User: The target is the bacterial ribosomal silencing factor RsfS: MVETLEHIKNICELLDRKKGNDILVLDIRKLSSISDYFVIVSADSERGVKSLAENLVKDLKKKLKIKVRIDGLNDGRWVLIDSGDVITHIFHSDTRKVYDLESLWFEAKKVNPL

The starting design is a 92-residue minibinder: SNAIEEALEDLIKKANNPYGLVIADTVLAQYRRVVKKAAEEDEEEDEEEVEEDIEKIAKSIDKFAEPFEKNGGDPEFVEAFEKLAEALRELQ

Structure prediction before any mutation:
């Protein structure tokens, strides 16, 4: 959807401005039962992960008035932000390599929102 | 559908947090893809490739089990994921 793709673009632009690393967008609409897109990003520290997550949640709630569900914020190694059609995964860079979530979704189309 | 698929669908229904939902959904999506690949006329599929895909899914479940619990996952879900990984390996 065009509206959803603009939502993803806004997420990715914020994550990029806030120094998120290796931003990846996966189109999972044909495969997933729970979401249309994954956004995957990493930071090099737990504080960096928390900062990305807090900035994104604030932006989604305040500017776009979207309700979000969050998990993992206190640990700062894998934060999940569910904003409806899009789930954003913010990983510590080491944790991203361990889970290798994007490899599990290898048939998903990669989207370039920027 | 089979018992593995039903267990995964049940986990999706029971999940109260994004971790449980994402993990169960990821495993279900990959399992369905592998089953579909295996069921296609076999003319283009290598049985070894299907077995490798199943093991990859089982290994992914193993990787998620401990961190899932640490990230707020219910121990009941950890046990369910471990049993799913075991069941996947027994298909081989």
């Amino acid at each position: 959807m065009v509206e959803t793709l603009e939502h993803i673009k806004n997420i990715c632009e914020l994550l990029d401005r806030k120094k998120g690393n290796d931003i990846l967008v996966l189109d999972i609409r044909k495969l997933s039962s729970i979401s249309d897109y994954f956004v995957i990003v990493s930071a090099d520290s737990e504080r960096g992960v928390k900062s990305l997550a807090e900035n994104l949640v604030k932006d989604l709630k305040k500017k776009l008035k979207i309700k979000v569900r969050i998990d993992g914020l206190n640990d700062g190694r894998w934060v999940l932000i569910d904003s409806g059609d899009v789930i954003t995964h913010i990983f510590h860079s080491d944790t991203r390599k361990v889970y290798d979530l994007e490899s599990l979704w290898f048939e998903a189309k990669k989207v370039n929102p920027l | 559908s089979n018992a593995i698929e039903e267990a995964l669908e049940d986990l999706i229904k029971k999940a109260n947090n994004p971790y449980g939902l994402v993990i169960a959904d990821t495993v279900l999506a990959q399992y369905r893809r592998v089953v579909k690949k295996a069921a296609e006329e076999d003319e283009e599929e290598d049985e070894e490739e299907v077995e490798e895909d199943i093991e990859k899914i089982a290994k992914s479940i193993d990787k998620f089990a401990e961190p899932f619990e640490k990230n707020g996952g219910d121990p009941e879900f950890v046990e369910a994921f471990e049993k799913l990984a075991e069941a996947l390996r027994e298909l081989q």

Where do they meet?

Model: The binder's second helix lies across the target's strand residues Asp71, Trp78, Leu80 and Ile87, the loop from Leu31 to Ile34, and the stretch from Leu104 to Glu107. Its third helix meets the target's Trp78, Val98, Tyr99 and Leu104. Nothing here is measured: all structures and binding effects are computed. Each step mutates the template, meaning the best design so far, and is judged against it.

User: Would I12E with D25E set this binder back?

Model: Yes, predicted binding worsens. The binder's Ile12, in the first helix, only grazes the target's Ile34, and Glu12 makes no lasting contact. In the second helix, Asp25 hydrogen-bonds to the target's Ser32 and the backbone of Ser33. The longer Glu25 keeps the Ser32 bond and reaches the target's Trp105, but loses Ser33. Either mutation could be responsible.

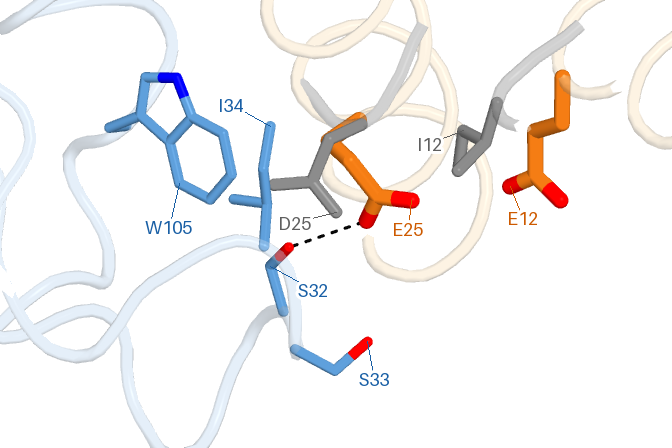
D25E and I12E with the target's Ser32, Ser33, Ile34 and Trp105; close-ups show old side chains in gray, new ones in orange and target residues in blue. Throughout, dashed lines are the polar contacts of just the one model drawn; the description keeps to bonds found in a majority of the models.

User: True or false: a variant with L28D and Q30Y binds about as well as the template.

Model: False; it is predicted to bind worse. In the second helix, Leu28 just brushes the target's Ser33, while Gln30 rests against the target's Leu104 and hydrogen-bonds to its backbone. The variant cannot be placed reliably, so its contacts are unknown. A charge replacing a hydrophobic group, or a ring replacing an amide, might each be costly.

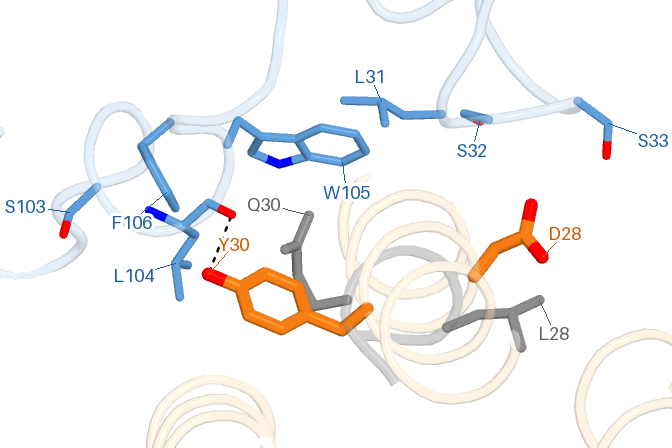
Q30Y and L28D near the target's Leu31 to Ser33 and Ser103 to Phe106.

User: Should Y19W go into affinity maturation?

Model: It is optional; predicted binding is about the same. Tyr19, early in the second helix, covers the target's Asp71, Gly72, Trp78 and Leu80, and hydrogen-bonds to the Trp78 backbone. Tryptophan covers the same patch without that bond, while its own backbone bonds to Asp71. The binder's Arg32 also gains a bond to the target's Ser33. The larger ring seems to fit, but the template keeps tyrosine.

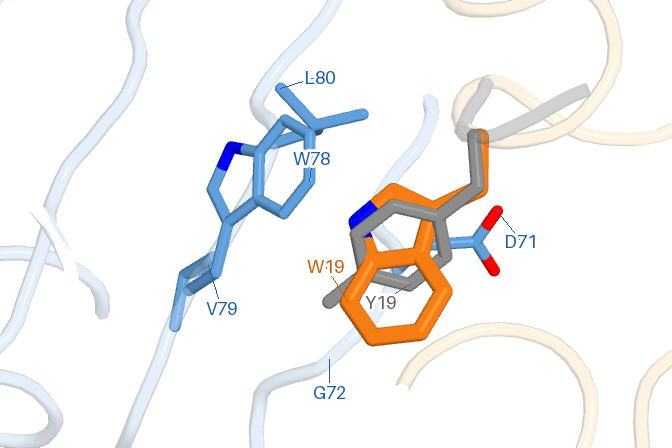
Y19W beside the target's Asp71, Gly72, Trp78 and Leu80.

User: Is T26F a move backward?

Model: Yes, the model expects weaker binding. Thr26, midway along the second helix, nestles against the target's Leu104 and Trp105 and hydrogen-bonds to the latter. With phenylalanine, no trustworthy complex emerges. Its ring cannot replace the hydroxyl's bond and may be too bulky here.

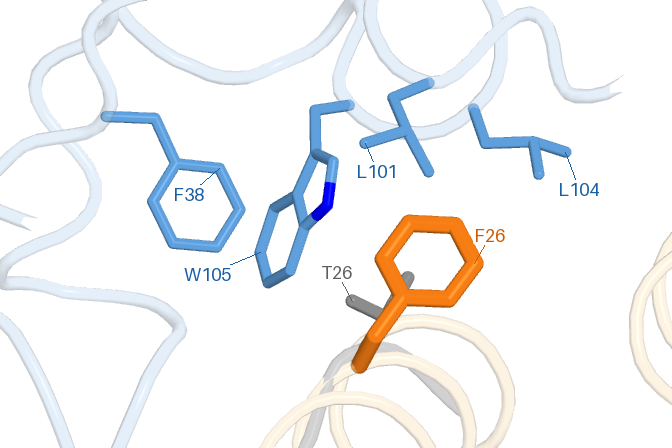
T26F among the target's Phe38, Leu101, Leu104 and Trp105.

User: Suppose I claim that P67K and the template bind about equally.

Model: The prediction disagrees; the variant binds worse. Pro67, in the third helix, leans on the target's Tyr99. The lysine variant's placement is uncertain, leaving no contacts to compare. A flexible, charged chain may suit this aromatic surface less well than a compact ring.

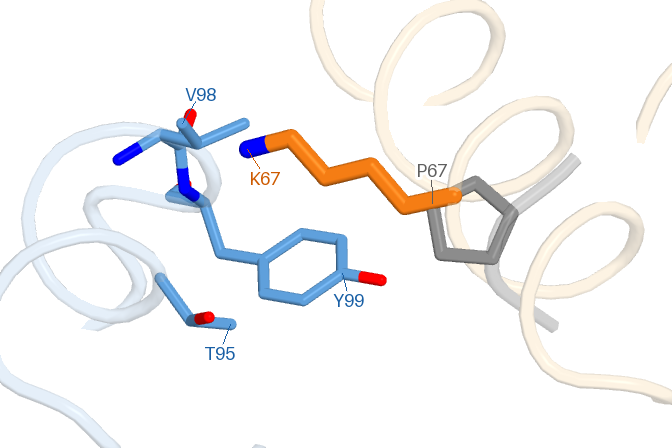
P67K, overlaid on the template's pose, near the target's Thr95, Val98 and Tyr99.

User: Does L21H belong in a maturation round?

Model: Probably not; it seems to undermine predicted binding, though with some doubt. Leu21, in the second helix, makes a hydrophobic contact with the target's Ile34. Histidine only skims Ile34 and the target's Arg69, suggesting that a polar ring is a poorer partner for isoleucine.

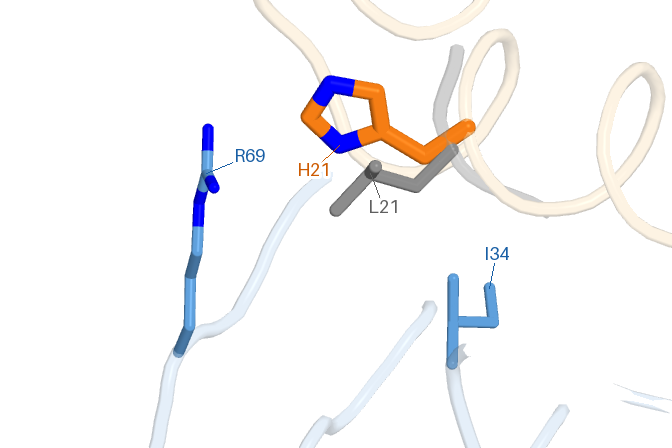
L21H with the target's Ile34 and Arg69.

User: Would P67H be a setback?

Model: No, it is a predicted gain. Where proline touches only the target's Tyr99, histidine lies against both Trp78 and Tyr99 and hydrogen-bonds to Tyr99. A flat ring with polar nitrogens plausibly suits these aromatics in a way lysine does not. Elsewhere, the binder's Pro18 and Lys56 pick up the target's Ile70 and Leu104 respectively, while its Val22 loses the target's His89. His67 joins the template.

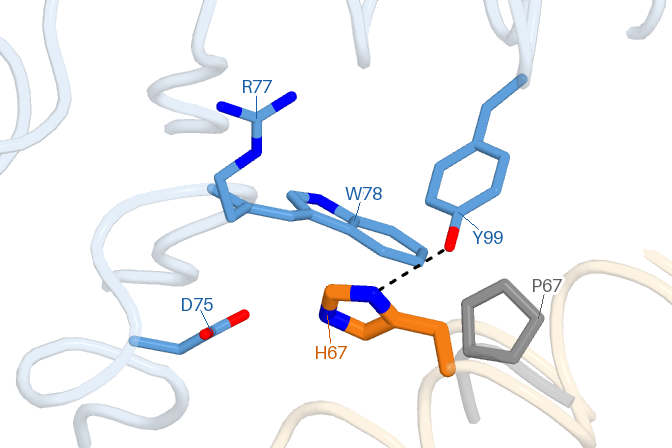
P67H beside the target's Asp75, Arg77, Trp78 and Tyr99.

User: R33F with N71M leaves binding about equal: true or false?

Model: False; computed binding is far worse. At position 33 in the second helix, phenylalanine touches the target's Phe106 and Glu107 as arginine does, but lacks a positive charge to complement the glutamate. In the third helix, Met71 trades asparagine's faint contact with the target's Gly72 and Asp75 for a faint one with Tyr99. The binder's Pro18 also slips off the target's Arg69 and Ile70. The loss cannot be pinned on either mutation.

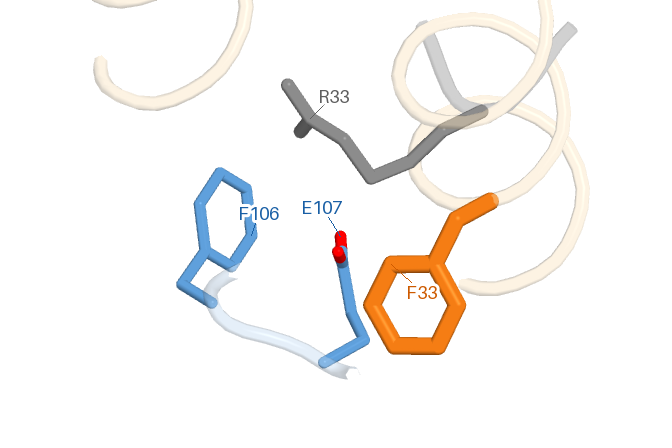
R33F against the target's Phe106 and Glu107.

User: Should Q30L with H67Y go forward for maturation?

Model: No; the pair is predicted to undermine binding severely, and yields no dependable binding arrangement. Leucine cannot make Gln30's hydrogen bond to the target's Leu104 backbone, and tyrosine may be too long for His67's place against the target's Trp78 and Tyr99. Both explanations are untested separately.

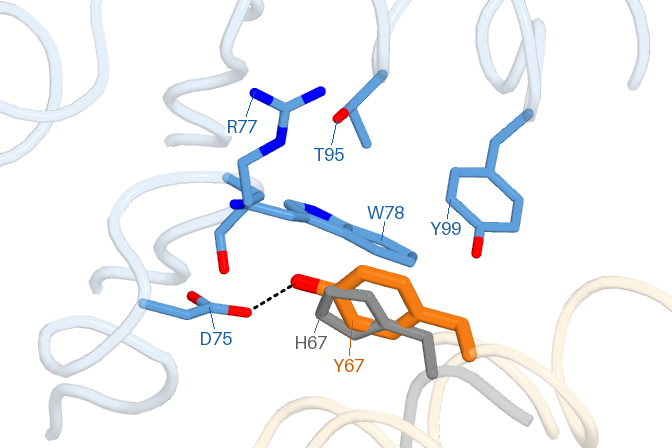
H67Y near the target's Asp75, Arg77, Trp78, Thr95 and Tyr99.

User: Would Y19V take the binder backward?

Model: Yes, modelled binding falls sharply. Valine still touches the target's Asp71, Trp78 and Leu80, but loses Gly72 and the hydrogen bonds to Asp71 and Trp78. The neighbouring binder residue, Pro18, loses the target's Ile70 and Leu80. A short side chain that branches close to the backbone may seat this end of the helix badly.

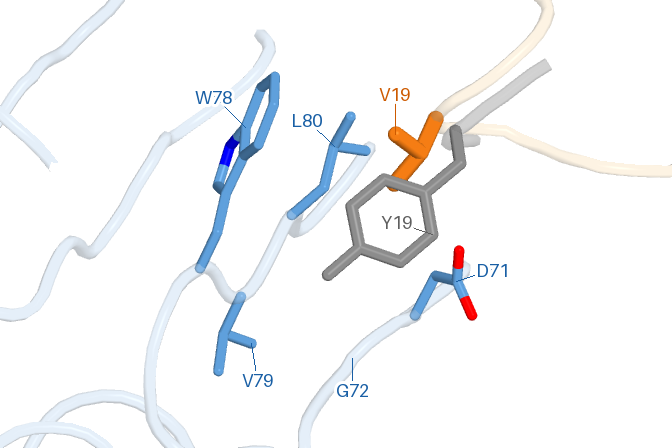
Y19V with the target's Asp71, Gly72, Trp78 and Leu80.

User: Is it true that D25E alone binds about like the template?

Model: No, it is expected to bind far worse. Glutamate keeps contact with the target's Ile34 but loses aspartate's hydrogen bonds to Ser32 and Ser33. The binder's Tyr19 also loses its backbone bond to the target's Asp71. Since the charge is unchanged, the extra methylene probably misplaces the carboxylate against this loop.

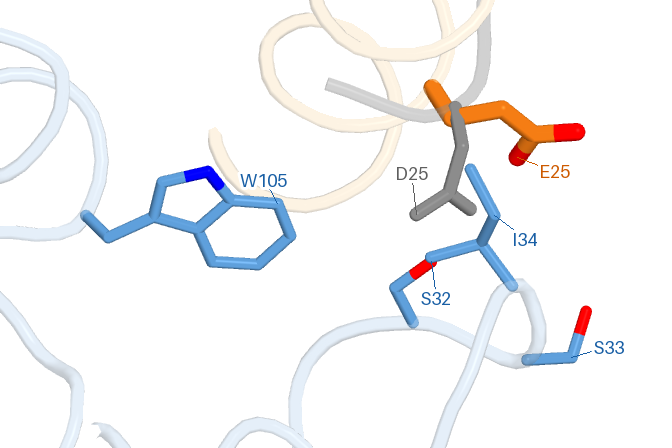
D25E beside the target's Ser32, Ser33, Ile34 and Trp105.

User: Are P18L and A29V worth taking into maturation together?

Model: Yes; they boost predicted binding. At the start of the second helix, Leu18 keeps proline's contacts with the target's Arg69, Ile70, Asp71 and Leu80, and extends to Ile81 and Asp82. Its backbone bonds to Asp71, while the binder's Tyr19 loses that bond. Farther along, Val29 touches the target's Leu31 as well as Trp105, which alanine already reaches. Fuller hydrophobic packing may explain the gain, though neither mutation can take sole credit. Both enter the template.

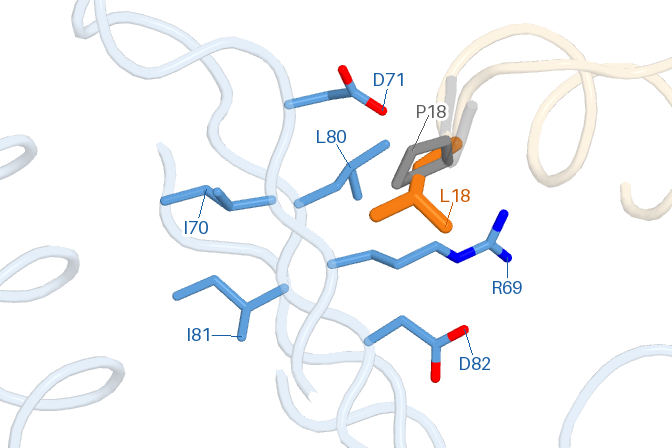
P18L among the target's Arg69 to Asp71 and Leu80 to Asp82.

User: Would I61L cost the binder ground?

Model: No, it is a large predicted advance. Neither isoleucine nor leucine at this third-helix position stays in contact with the target, so direct contacts do not explain it. Elsewhere, the binder's Asn16 gains a backbone hydrogen bond to the target's Arg69 and its Lys56 regains Leu104, while Asp25 sits less closely against the target's Ser32. Leucine generally favors helices more than isoleucine and may settle the binder's own fold. The template adopts it.

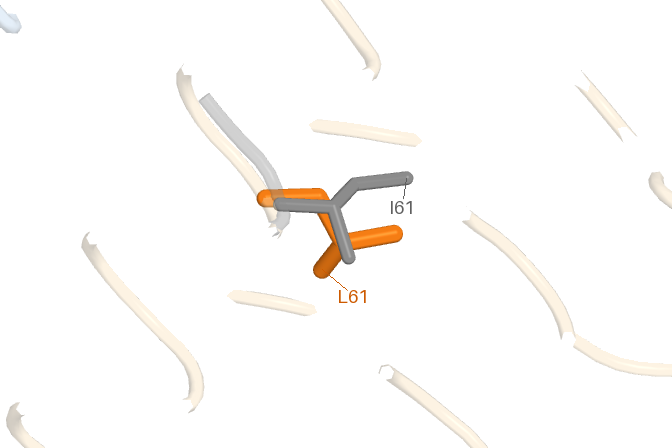
I61L, with no target residue close enough to be drawn.

User: True or false: R33Q and the template bind about equally.

Model: False; the variant is predicted to bind much worse. Glutamine keeps arginine's contacts with the target's Phe106 and Glu107, and adds hydrogen bonds to the backbones of Leu104 and Glu107. However, the binder's Gln30, Lys56 and Asn16 lose their bonds to the target's Leu104, Ser103 and Arg69 respectively. Those losses, and the missing positive charge beside Glu107, may outweigh the additions.

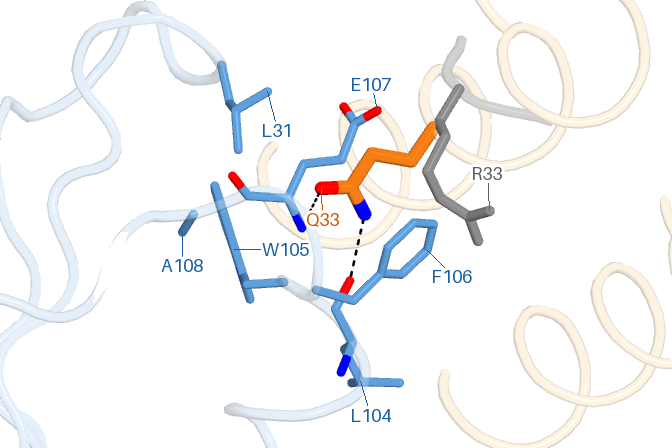
R33Q near the target's Leu31 and Leu104 to Ala108.

User: Should R33Q go into maturation if paired with N71Q?

Model: No; predicted binding is again below the template's. The binder's Gln71 adds a hydrogen bond to the target's Asp75, which asparagine merely touches. Gln33 meets the target's Leu31 and Glu107 but leaves Phe106, and the binder's Thr26 loses its Leu104 contact and Trp105 bond. The drop is smaller than with R33Q alone, so Gln71 may compensate in part.

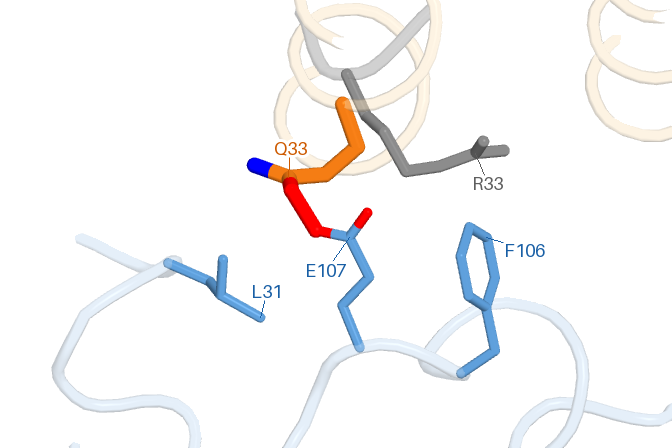
R33Q with the target's Leu31, Phe106 and Glu107.

User: Would Y19M be a move backward?

Model: No, in the prediction it is more like standing still. Of tyrosine's packing partners on the target, methionine keeps only Leu80, and the Trp78 hydrogen bond gives way to one from its own backbone to Asp71. The binder's Leu18 loses some contacts, while its Asn71 gains a bond to the target's Asp75. The contacts do not readily explain the tie, but a ring appears dispensable. Tyr19 stays.

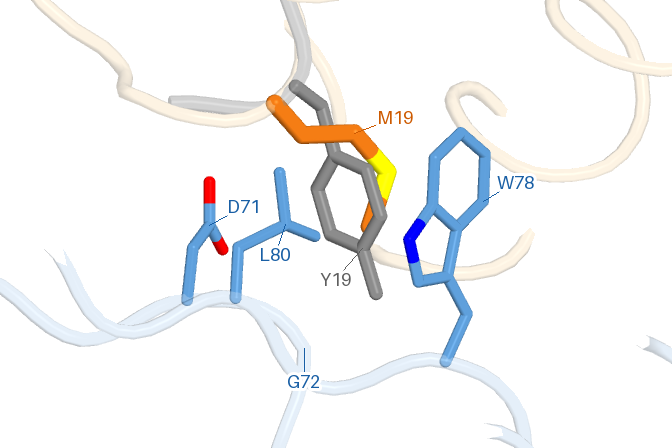
Y19M beside the target's Asp71, Gly72, Trp78 and Leu80.

User: Which design comes out best?

Model: The one carrying P18L, A29V, I61L and P67H, which has a confidently modelled interface and is predicted to bind far better than the start: SNAIEEALEDLIKKANNLYGLVIADTVLVQYRRVVKKAAEEDEEEDEEEVEEDIEKIAKSLDKFAEHFEKNGGDPEFVEAFEKLAEALRELQ

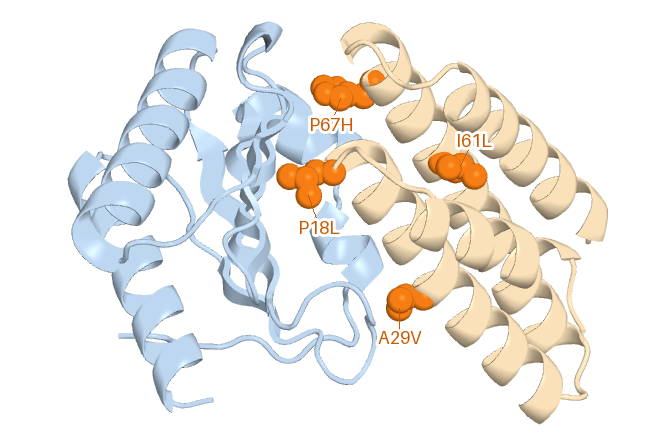
The final complex, with the target pale blue, the binder pale orange and side chains that differ from the start as orange spheres.

User: What does this target want from a binder?

Model: The predictions favor a largely hydrophobic second helix with well-placed polar groups. Binder Leu18 and Val22 cover the target's strands around Leu80, Leu21 meets Ile34, and Val29 meets Leu31 and Trp105, though Leu18 and Val29 are supported only as a pair. Position 19 accepts tyrosine, tryptophan or methionine. Short polar side chains suit positions 25 and 26: aspartate for the target's Ser32 loop and threonine for its Trp105. Arginine is favored at 33, beside the target's Glu107. Gln30 bonds to the target's Leu104 backbone, but is never mutated alone.

On the third helix, the predictions favor histidine at 67, against the target's Trp78 and Tyr99, and leucine at 61, away from the interface. They argue against valine at 19, glutamate at 25, phenylalanine at 26, glutamine at 33, lysine at 67 and probably histidine at 21. A new hydrogen bond is no guarantee of better predicted binding when established ones are lost elsewhere.